A lysine sat at the center of this site on Arabidopsis thaliana protein DJ-1 homolog C (DJ1C), where the starting antibody Fv met it with aromatic rings and a glutamate. Everything said here about binding, structures and outcomes alike, came from computational prediction rather than measurement.

Target sequence: KKVLVPIGYGTEEIEAVVLVDVLRRAGADVTVASVEQKLEVEGSSGTRLLADVLISKCADQVYDLVALPGGMPGAVRLRDCEILEKIMKRQAEDKRLYGAISMAPAITLLPWGLLTRKRTTGHPAFFGKLPTFWAVKTNIQISGELTTSRGPGTSFQFALSLAEQLF

Starting Fv: VH: EVQLVQSGAEVKKPGASVKVSCKASGYTFTSYYIHWVRQAPGQGLEWIGGINPSGGYTWYRRKFQGRVTMTADTSTSTVYMELSSLRSEDTAVYYCAREPYYFSGWDYWGQGTLVTVSS VL: DVQVTQSPSSLSASVGDRVTITCRSSQSLLYSSGKTYLSWYLHKPGKAPQLLIYEVSNRFSGVPDRFSGSGSGTDFTLTISSLQPEDFATYYCQQSYSTPYTFGQGTKVEIK

The two are predicted to dock like this:
Amino acid sequence: KKVLVPIGYGTEEIEAVVLVDVLRRAGADVTVASVEQKLEVEGSSGTRLLADVLISKCADQVYDLVALPGGMPGAVRLRDCEILEKIMKRQAEDKRLYGAISMAPAITLLPWGLLTRKRTTGHPAFFGKLPTFWAVKTNIQISGELTTSRGPGTSFQFALSLAEQLF
Amino acid sequence: EVQLVQSGAEVKKPGASVKVSCKASGYTFTSYYIHWVRQAPGQGLEWIGGINPSGGYTWYRRKFQGRVTMTADTSTSTVYMELSSLRSEDTAVYYCAREPYYFSGWDYWGQGTLVTVSS
Amino acid sequence: DVQVTQSPSSLSASVGDRVTITCRSSQSLLYSSGKTYLSWYLHKPGKAPQLLIYEVSNRFSGVPDRFSGSGSGTDFTLTISSLQPEDFATYYCQQSYSTPYTFGQGTKVEIK
Repeated sequence: KKVLVPIGYGTEEIEAVVLVDVLRRAGADVTVASVEQKLEVEGSSGTRLLADVLISKCADQVYDLVALPGGMPGAVRLRDCEILEKIMKRQAEDKRLYGAISMAPAITLLPWGLLTRKRTTGHPAFFGKLPTFWAVKTNIQISGELTTSRGPGTSFQFALSLAEQLF
Repeated sequence: EVQLVQSGAEVKKPGASVKVSCKASGYTFTSYYIHWVRQAPGQGLEWIGGINPSGGYTWYRRKFQGRVTMTADTSTSTVYMELSSLRSEDTAVYYCAREPYYFSGWDYWGQGTLVTVSS
Repeated sequence: DVQVTQSPSSLSASVGDRVTITCRSSQSLLYSSGKTYLSWYLHKPGKAPQLLIYEVSNRFSGVPDRFSGSGSGTDFTLTISSLQPEDFATYYCQQSYSTPYTFGQGTKVEIK
């Protein structure tokens, strides 16, 4: 099973590292891709993360799961990456799994139009930006191919839910 | 001095496989991507795929997915490209090329390896 | 897939001439960082390709200043201000914005 976890400047380290660690321990082939112009990326709390590749190398690959960590400005950096937007739209169009935690549902997925008619949850500070009828306050929310979660404190639950869906 | 030295020319029959080597020297092998590009007779340059030798992560052009495998041996600073189920259309000169992490130009290329596929 | 198309396919020129080669991309090569991922290579028969220009306008180390690159977004130009005998080659533009990475079809420069 191939998994993409994109990261950028200001990505939430707990959310990113837990995703990668849990999914790799479950047996997934996880690629960490930087949306920046270098492999070393500083997270939201100053931790330096080393990606496996730049996102440009991922553009024409097929992933069984794409999982987005949150963080500020991390979620904005992911939102602004046109290559990642195309990957995610293709993921959703092909009904392959994708996930977003914390700020990523509201900041990253919503502008891409990927929350249409999907029950979603997200970071409490950004919950009001989600479509009112579809927003829910659960720790994990699965809506078809989309899984969403709230923040660093739900990172293990989020990653384990994705692992269960992959295998 | 940065060098990429490739293995010698190969003649293969349809259906066989070929494995081309690219030995790097003069730089830190695990700090640069390696790409493979081919040029068929009378044709332009065609990108096949690439590898990050740090960790062995690969990405292949879709038309080669399932027929190409790229590997890196950090102990010998060598990248390999194996292309299977060869066809006459695979006759080409195959090049390896280095891409720095810090700019997008492919700055050093191997000398090329001619692979001929004929019945 | 991002395609790049060169014009002309071939040209003949004399030593000392100004030569211009164009490259057009099917989409913008401008990344959110502000960088634009277009490169130019020189390729002589029997030799490995050689990097001339990266990121539109940056000359690679050792490339003579008669070579210059310009352009933005989707339209790019390689200029040789005064053609020299060693400049006989096929020239390729290449996008490295996203995979699959693609080259133009090439422009063969021949001396009259």

HC and LC mark the antibody's heavy and light chains, each numbered sequentially; residues without a prefix belong to the target. The lysine, K57, formed a salt bridge with HC E99 and lay against HC Y33, HC W59 and LC Y101. The heavy chain extended toward D52, and the light chain toward Q37, I83 and K86.

## Mutant 1: CDR-H2 and CDR-L3

HC Y57N came with LC Y97W, LC T99Y and LC Y101L. HC Y57 had hydrogen-bonded to R24 and D52, LC Y97 to E82, and LC Y101 to S56 and K57. LC T99 had bonded to D60 and the backbone of S56, K57 and A59.

With these mutations included, the binder was predicted to fall far short of the starting design. No reliable pose emerged. Disturbing so much hydrogen bonding at once was probably too costly.

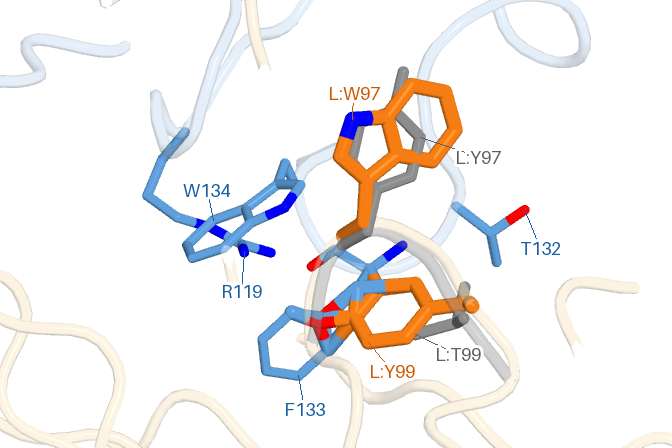
LC T99Y and LC Y97W near R119, T132, F133 and W134, with the old binder overlaid on the new pose (old side chains gray, new orange, target blue). Throughout, dashed lines are the polar contacts of just the one model drawn; the text goes by what most predictions agree on, which may be fewer bonds.

## Mutant 2: CDR-H3

HC F103L, HC G105Y and HC W106F changed residues that had no lasting contact with the target.

Frankly, this mutant looked like a large step backward in the predictions. Its placement was uncertain, and direct contacts did not explain the loss. The changes may have reshaped the loop carrying HC E99.

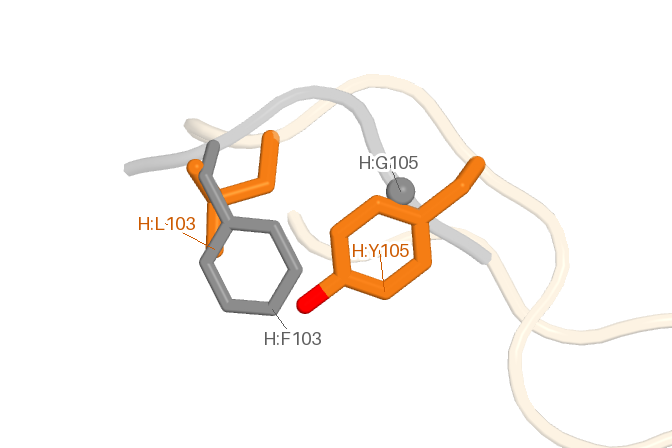
HC F103L and HC G105Y, with no target residue near enough to draw.

## Mutant 3: CDR-H2 and both third loops

This mutant combined HC W59F, HC F103D, HC G105A, LC S96Y and LC S98E. HC W59 had rested on V53 and K57, and LC S98 on I83; the others had no persistent partner.

When these were modeled, the complex was greatly stabilized, and this became the best design so far. HC D103 formed a salt bridge with K57 and a hydrogen bond to S56. LC E98 paired with K86 and lay against A59, while HC F59 still covered K57. HC A105 and LC Y96 found no steady partner. Matching the lysines with carboxylates plausibly helped, although no mutation was tested alone.

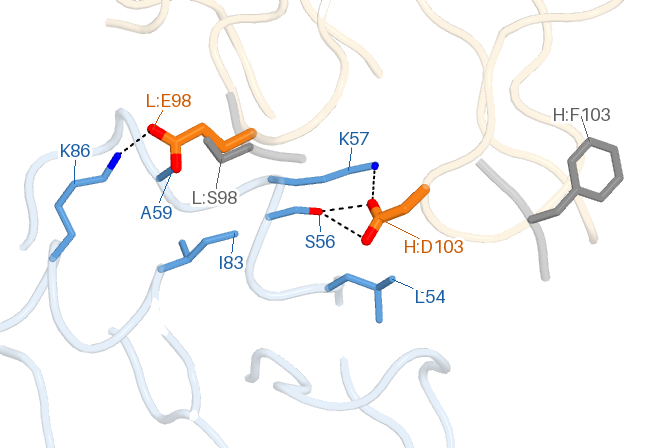
LC S98E and HC F103D with S56, K57, A59, I83 and K86.

## Mutant 4: HC 105 and LC 32

HC A105G restored a glycine at a position without steady contacts, and LC S32K replaced a serine that grazed E82.

The computed verdict: an improvement on the best design so far, so both were carried forward. LC K32 lay along V35, D80 and C81 and bonded to the backbone of R77, despite their like charges. HC Y33 and HC N52 regained hydrogen bonds to the target backbone. Either the lysine's reach or a more flexible CDR-H3 could have been responsible.

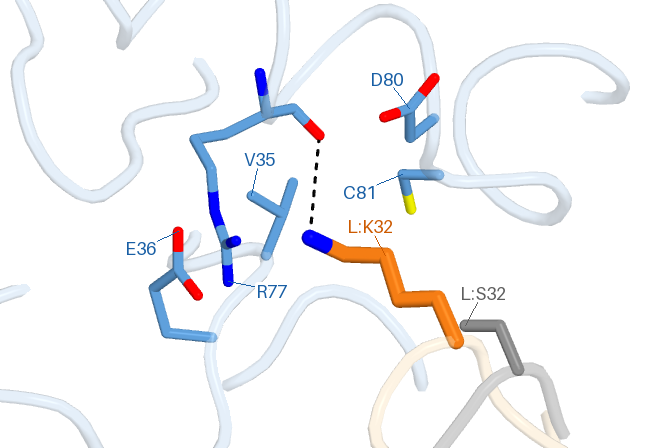
LC S32K with V35, R77, D80 and C81.

## Mutant 5: Moving a lysine

HC G55K replaced a glycine with no regular partner, while LC K32S removed the lysine lying against V35, R77, D80 and C81.

Carrying both, the binder was slightly improved in predicted binding and became the best design so far. HC K55 touched L50 and formed a salt bridge with D52, whereas LC S32 only brushed D80, and HC R62 lost its bridge to D60. Gains and losses may have nearly canceled.

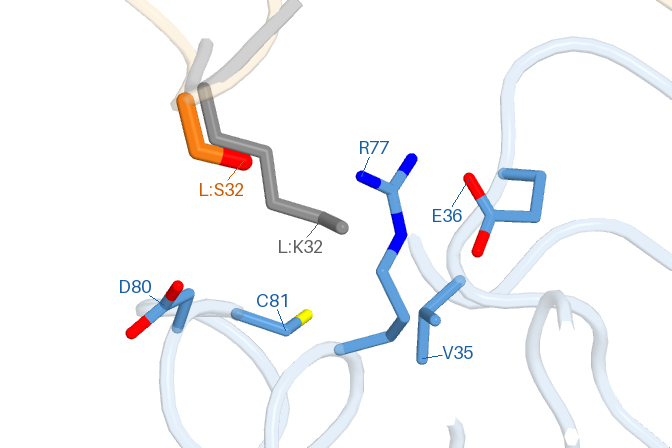
LC K32S with V35, R77, D80 and C81.

## Mutant 6: LC 35 and LC 99

LC K35L changed a residue that skimmed Q37, and LC T99R changed the threonine bonded to S56, K57, A59 and D60.

As long as this pair was included, the binder was expected to trail the best design so far by a wide margin. It could not be placed with confidence. An arginine probably could not fit where the small threonine met the target backbone, though the leucine may also have contributed.

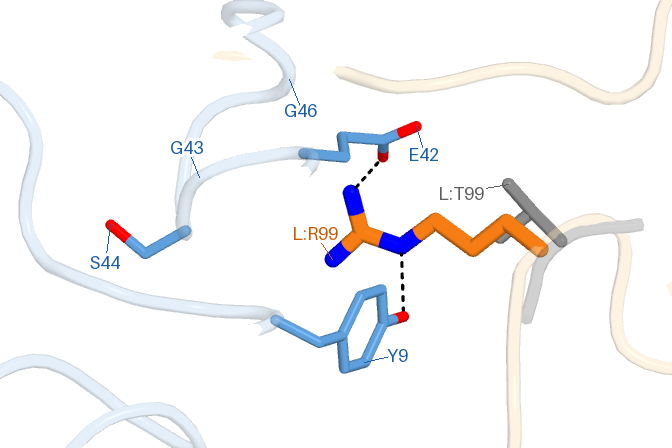
LC T99R near Y9, E42 and S44, with the old binder overlaid on the new pose.

## Mutant 7: Small polar side chains

HC S31D, HC K55S and LC S32N came together. HC S31 had no stable contact, HC K55 had engaged L50 and D52, and LC S32 had brushed D80.

Honestly, the modeled mutant looked like a wash, and it was not kept. LC N32 bonded to the backbone of D80, HC S55 hardly reached D52, and HC D31 found no partner. The new bond may have offset losses that included the salt bridge.

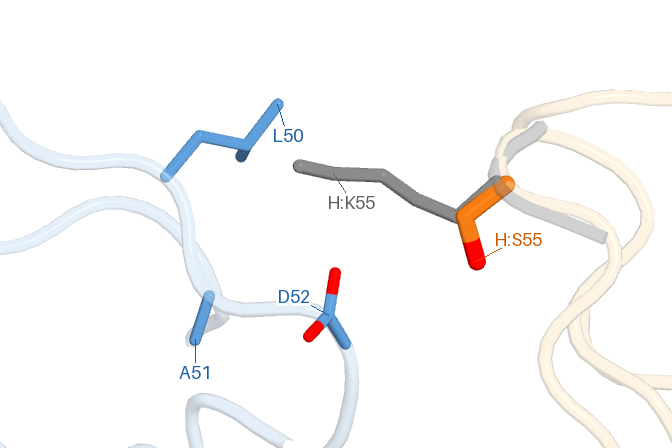
HC K55S with L50, A51 and D52.

## Mutant 8: HC 55 and LC 99

HC K55S again replaced the lysine paired with D52, now alongside LC T99I at the threonine bonded to the stretch from S56 to D60.

When the pair was modeled, the complex was destabilized relative to the best design so far. HC S55 bonded to the backbone of D52. LC I99 kept the main-chain bond to S56 and touched K57, A59 and Q61, but lost the threonine's other hydrogen bonds. Since isoleucine is similarly branched, the missing hydroxyl was the likelier cause.

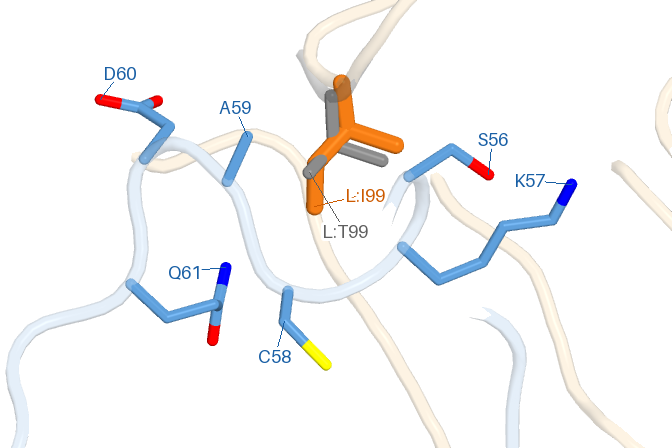
LC T99I with the stretch from S56 to Q61.

## Mutant 9: Neighbors in CDR-H2

HC S54N altered a serine without a steady partner, and HC K55S removed the lysine from L50 and D52.

The predicted result: essentially no change from the best design so far, which stayed in place. HC N54 just reached L50, and HC S55 grazed D52. The salt bridge to D52 appeared dispensable.

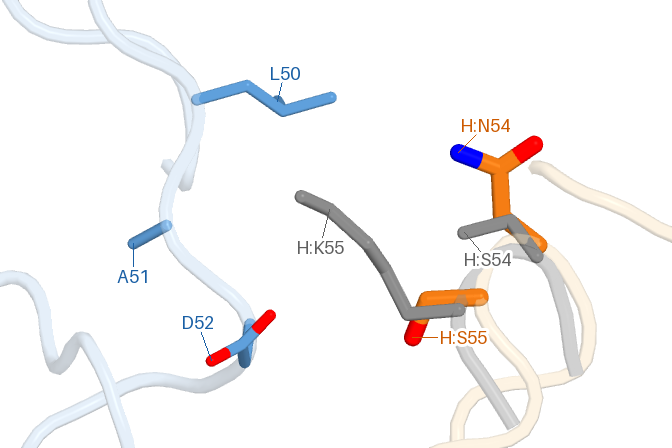
HC K55S and HC S54N with L50, A51 and D52.

## Mutant 10: HC 55 and LC 33

LC S33Y replaced a serine resting on Q37, and HC K55S again took the lysine away from D52.

Carrying these, the binder was about unchanged in computed binding, and the mutant was set aside. LC Y33 leaned on R77 instead, while HC S55 scarcely met D52. One peripheral contact had seemingly been traded for another.

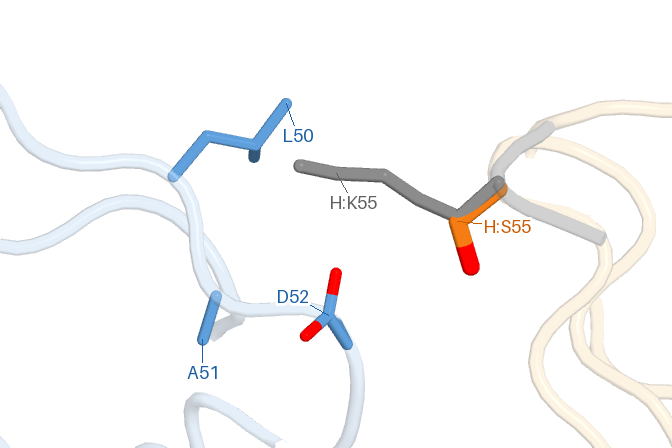
HC K55S beside L50, A51 and D52.

## Mutant 11: HC 55 and LC 31

HC K55S, at the D52 salt bridge, was joined by LC Y31F. That tyrosine had bonded to the backbone of V35 and lain against C81 and I83.

With both included, the binder was predicted to slightly outbind the best design so far, and replaced it. LC F31 settled against Q37, I55 and I83, and HC S55 again grazed D52. The ring may have seated better without its hydroxyl, though that mutation was not isolated.

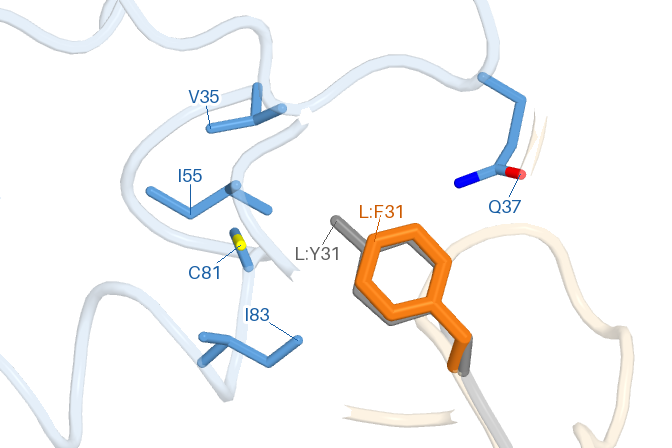
LC Y31F with V35, Q37, I55, C81 and I83.

## Mutant 12: Charges in CDR-L1

Next came LC Q27E, LC F31R and LC S32K. The glutamine had bonded to K86, the phenylalanine had touched Q37, I55 and I83, and the serine had brushed D80.

This mutant looked like a plain improvement in the predictions and was carried forward. LC E27 formed a salt bridge with K86, and LC R31 lay against E82. LC K32 paired with D80 and bonded through its backbone to E82. Charge complementarity across the loop probably outweighed losing the ring and the bond from LC Y37 to Q37.

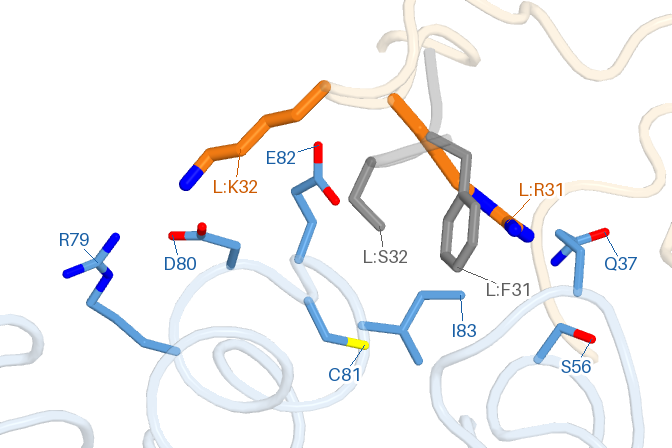
LC F31R and LC S32K with Q37, D80, E82 and I83.

## Mutant 13: HC 59

HC F59E alone replaced the ring lying over V53 and K57.

When it was modeled, the complex was severely destabilized relative to the best design so far, leaving no trustworthy pose. Although an acid near K57 might seem attractive, this position probably needed a nonpolar surface against the valine and the lysine's hydrocarbon stem. HC E99 and HC D103 already served the charged tip.

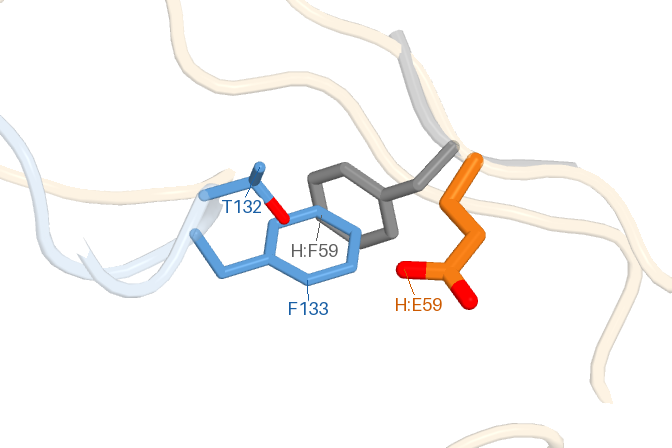
HC F59E near T132 and F133, with the old binder overlaid on the new pose.

## Mutant 14: Neighbors in CDR-L3

LC E98V replaced the glutamate paired with K86, and LC T99Y the threonine bonded to S56, K57, A59 and D60.

The computed verdict: a large regression from the best design so far. LC V98 touched A59 and I83. LC Y99 lay against K57, C58 and D60 but kept only the main-chain bond to S56, and LC K32 lost its bridge to D80. Packing apparently could not replace these polar interactions.

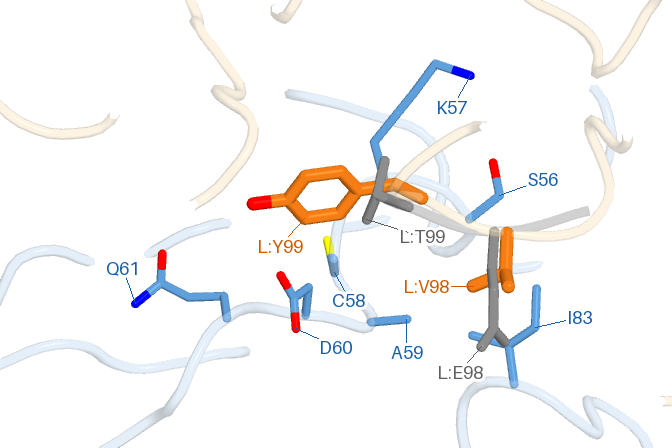
LC T99Y and LC E98V with S56, K57, A59, D60 and I83.

## What the site asked of a binder

The best design overall was mutant 12, predicted to bind far better than the start and with a confidently modeled interface. It carried HC G55S, HC W59F, HC F103D, LC Q27E, LC Y31R, LC S32K, LC S96Y and LC S98E.

Final Fv: VH: EVQLVQSGAEVKKPGASVKVSCKASGYTFTSYYIHWVRQAPGQGLEWIGGINPSSGYTFYRRKFQGRVTMTADTSTSTVYMELSSLRSEDTAVYYCAREPYYDSGWDYWGQGTLVTVSS VL: DVQVTQSPSSLSASVGDRVTITCRSSESLLRKSGKTYLSWYLHKPGKAPQLLIYEVSNRFSGVPDRFSGSGSGTDFTLTISSLQPEDFATYYCQQYYETPYTFGQGTKVEIK

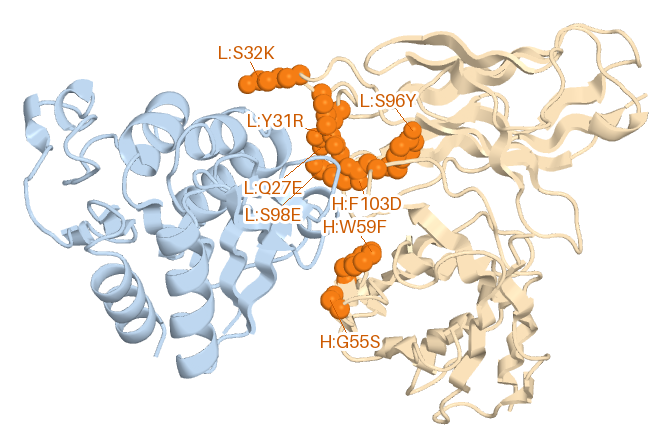
The final complex, with the target pale blue, the binder pale orange and side chains that differ from the start as orange spheres.

The predictions favored enclosing K57 with aromatic rings at HC 33, HC 59 and LC 101 and acids at HC 99 and HC 103. They favored threonine at LC 99, hydrogen-bonded to the neighboring target backbone; every mutant that replaced it fared worse, though each carried other changes. Along the helical patch, they favored acids at LC 27 and LC 98 facing K86, and bases at LC 31 and LC 32 facing E82 and D80. HC 55 appeared tolerant. They argued against an acid at HC 59, bulk at LC 99, reshuffling the large side chains of CDR-H3, and trading the polar bonds of CDR-L3 for packing alone.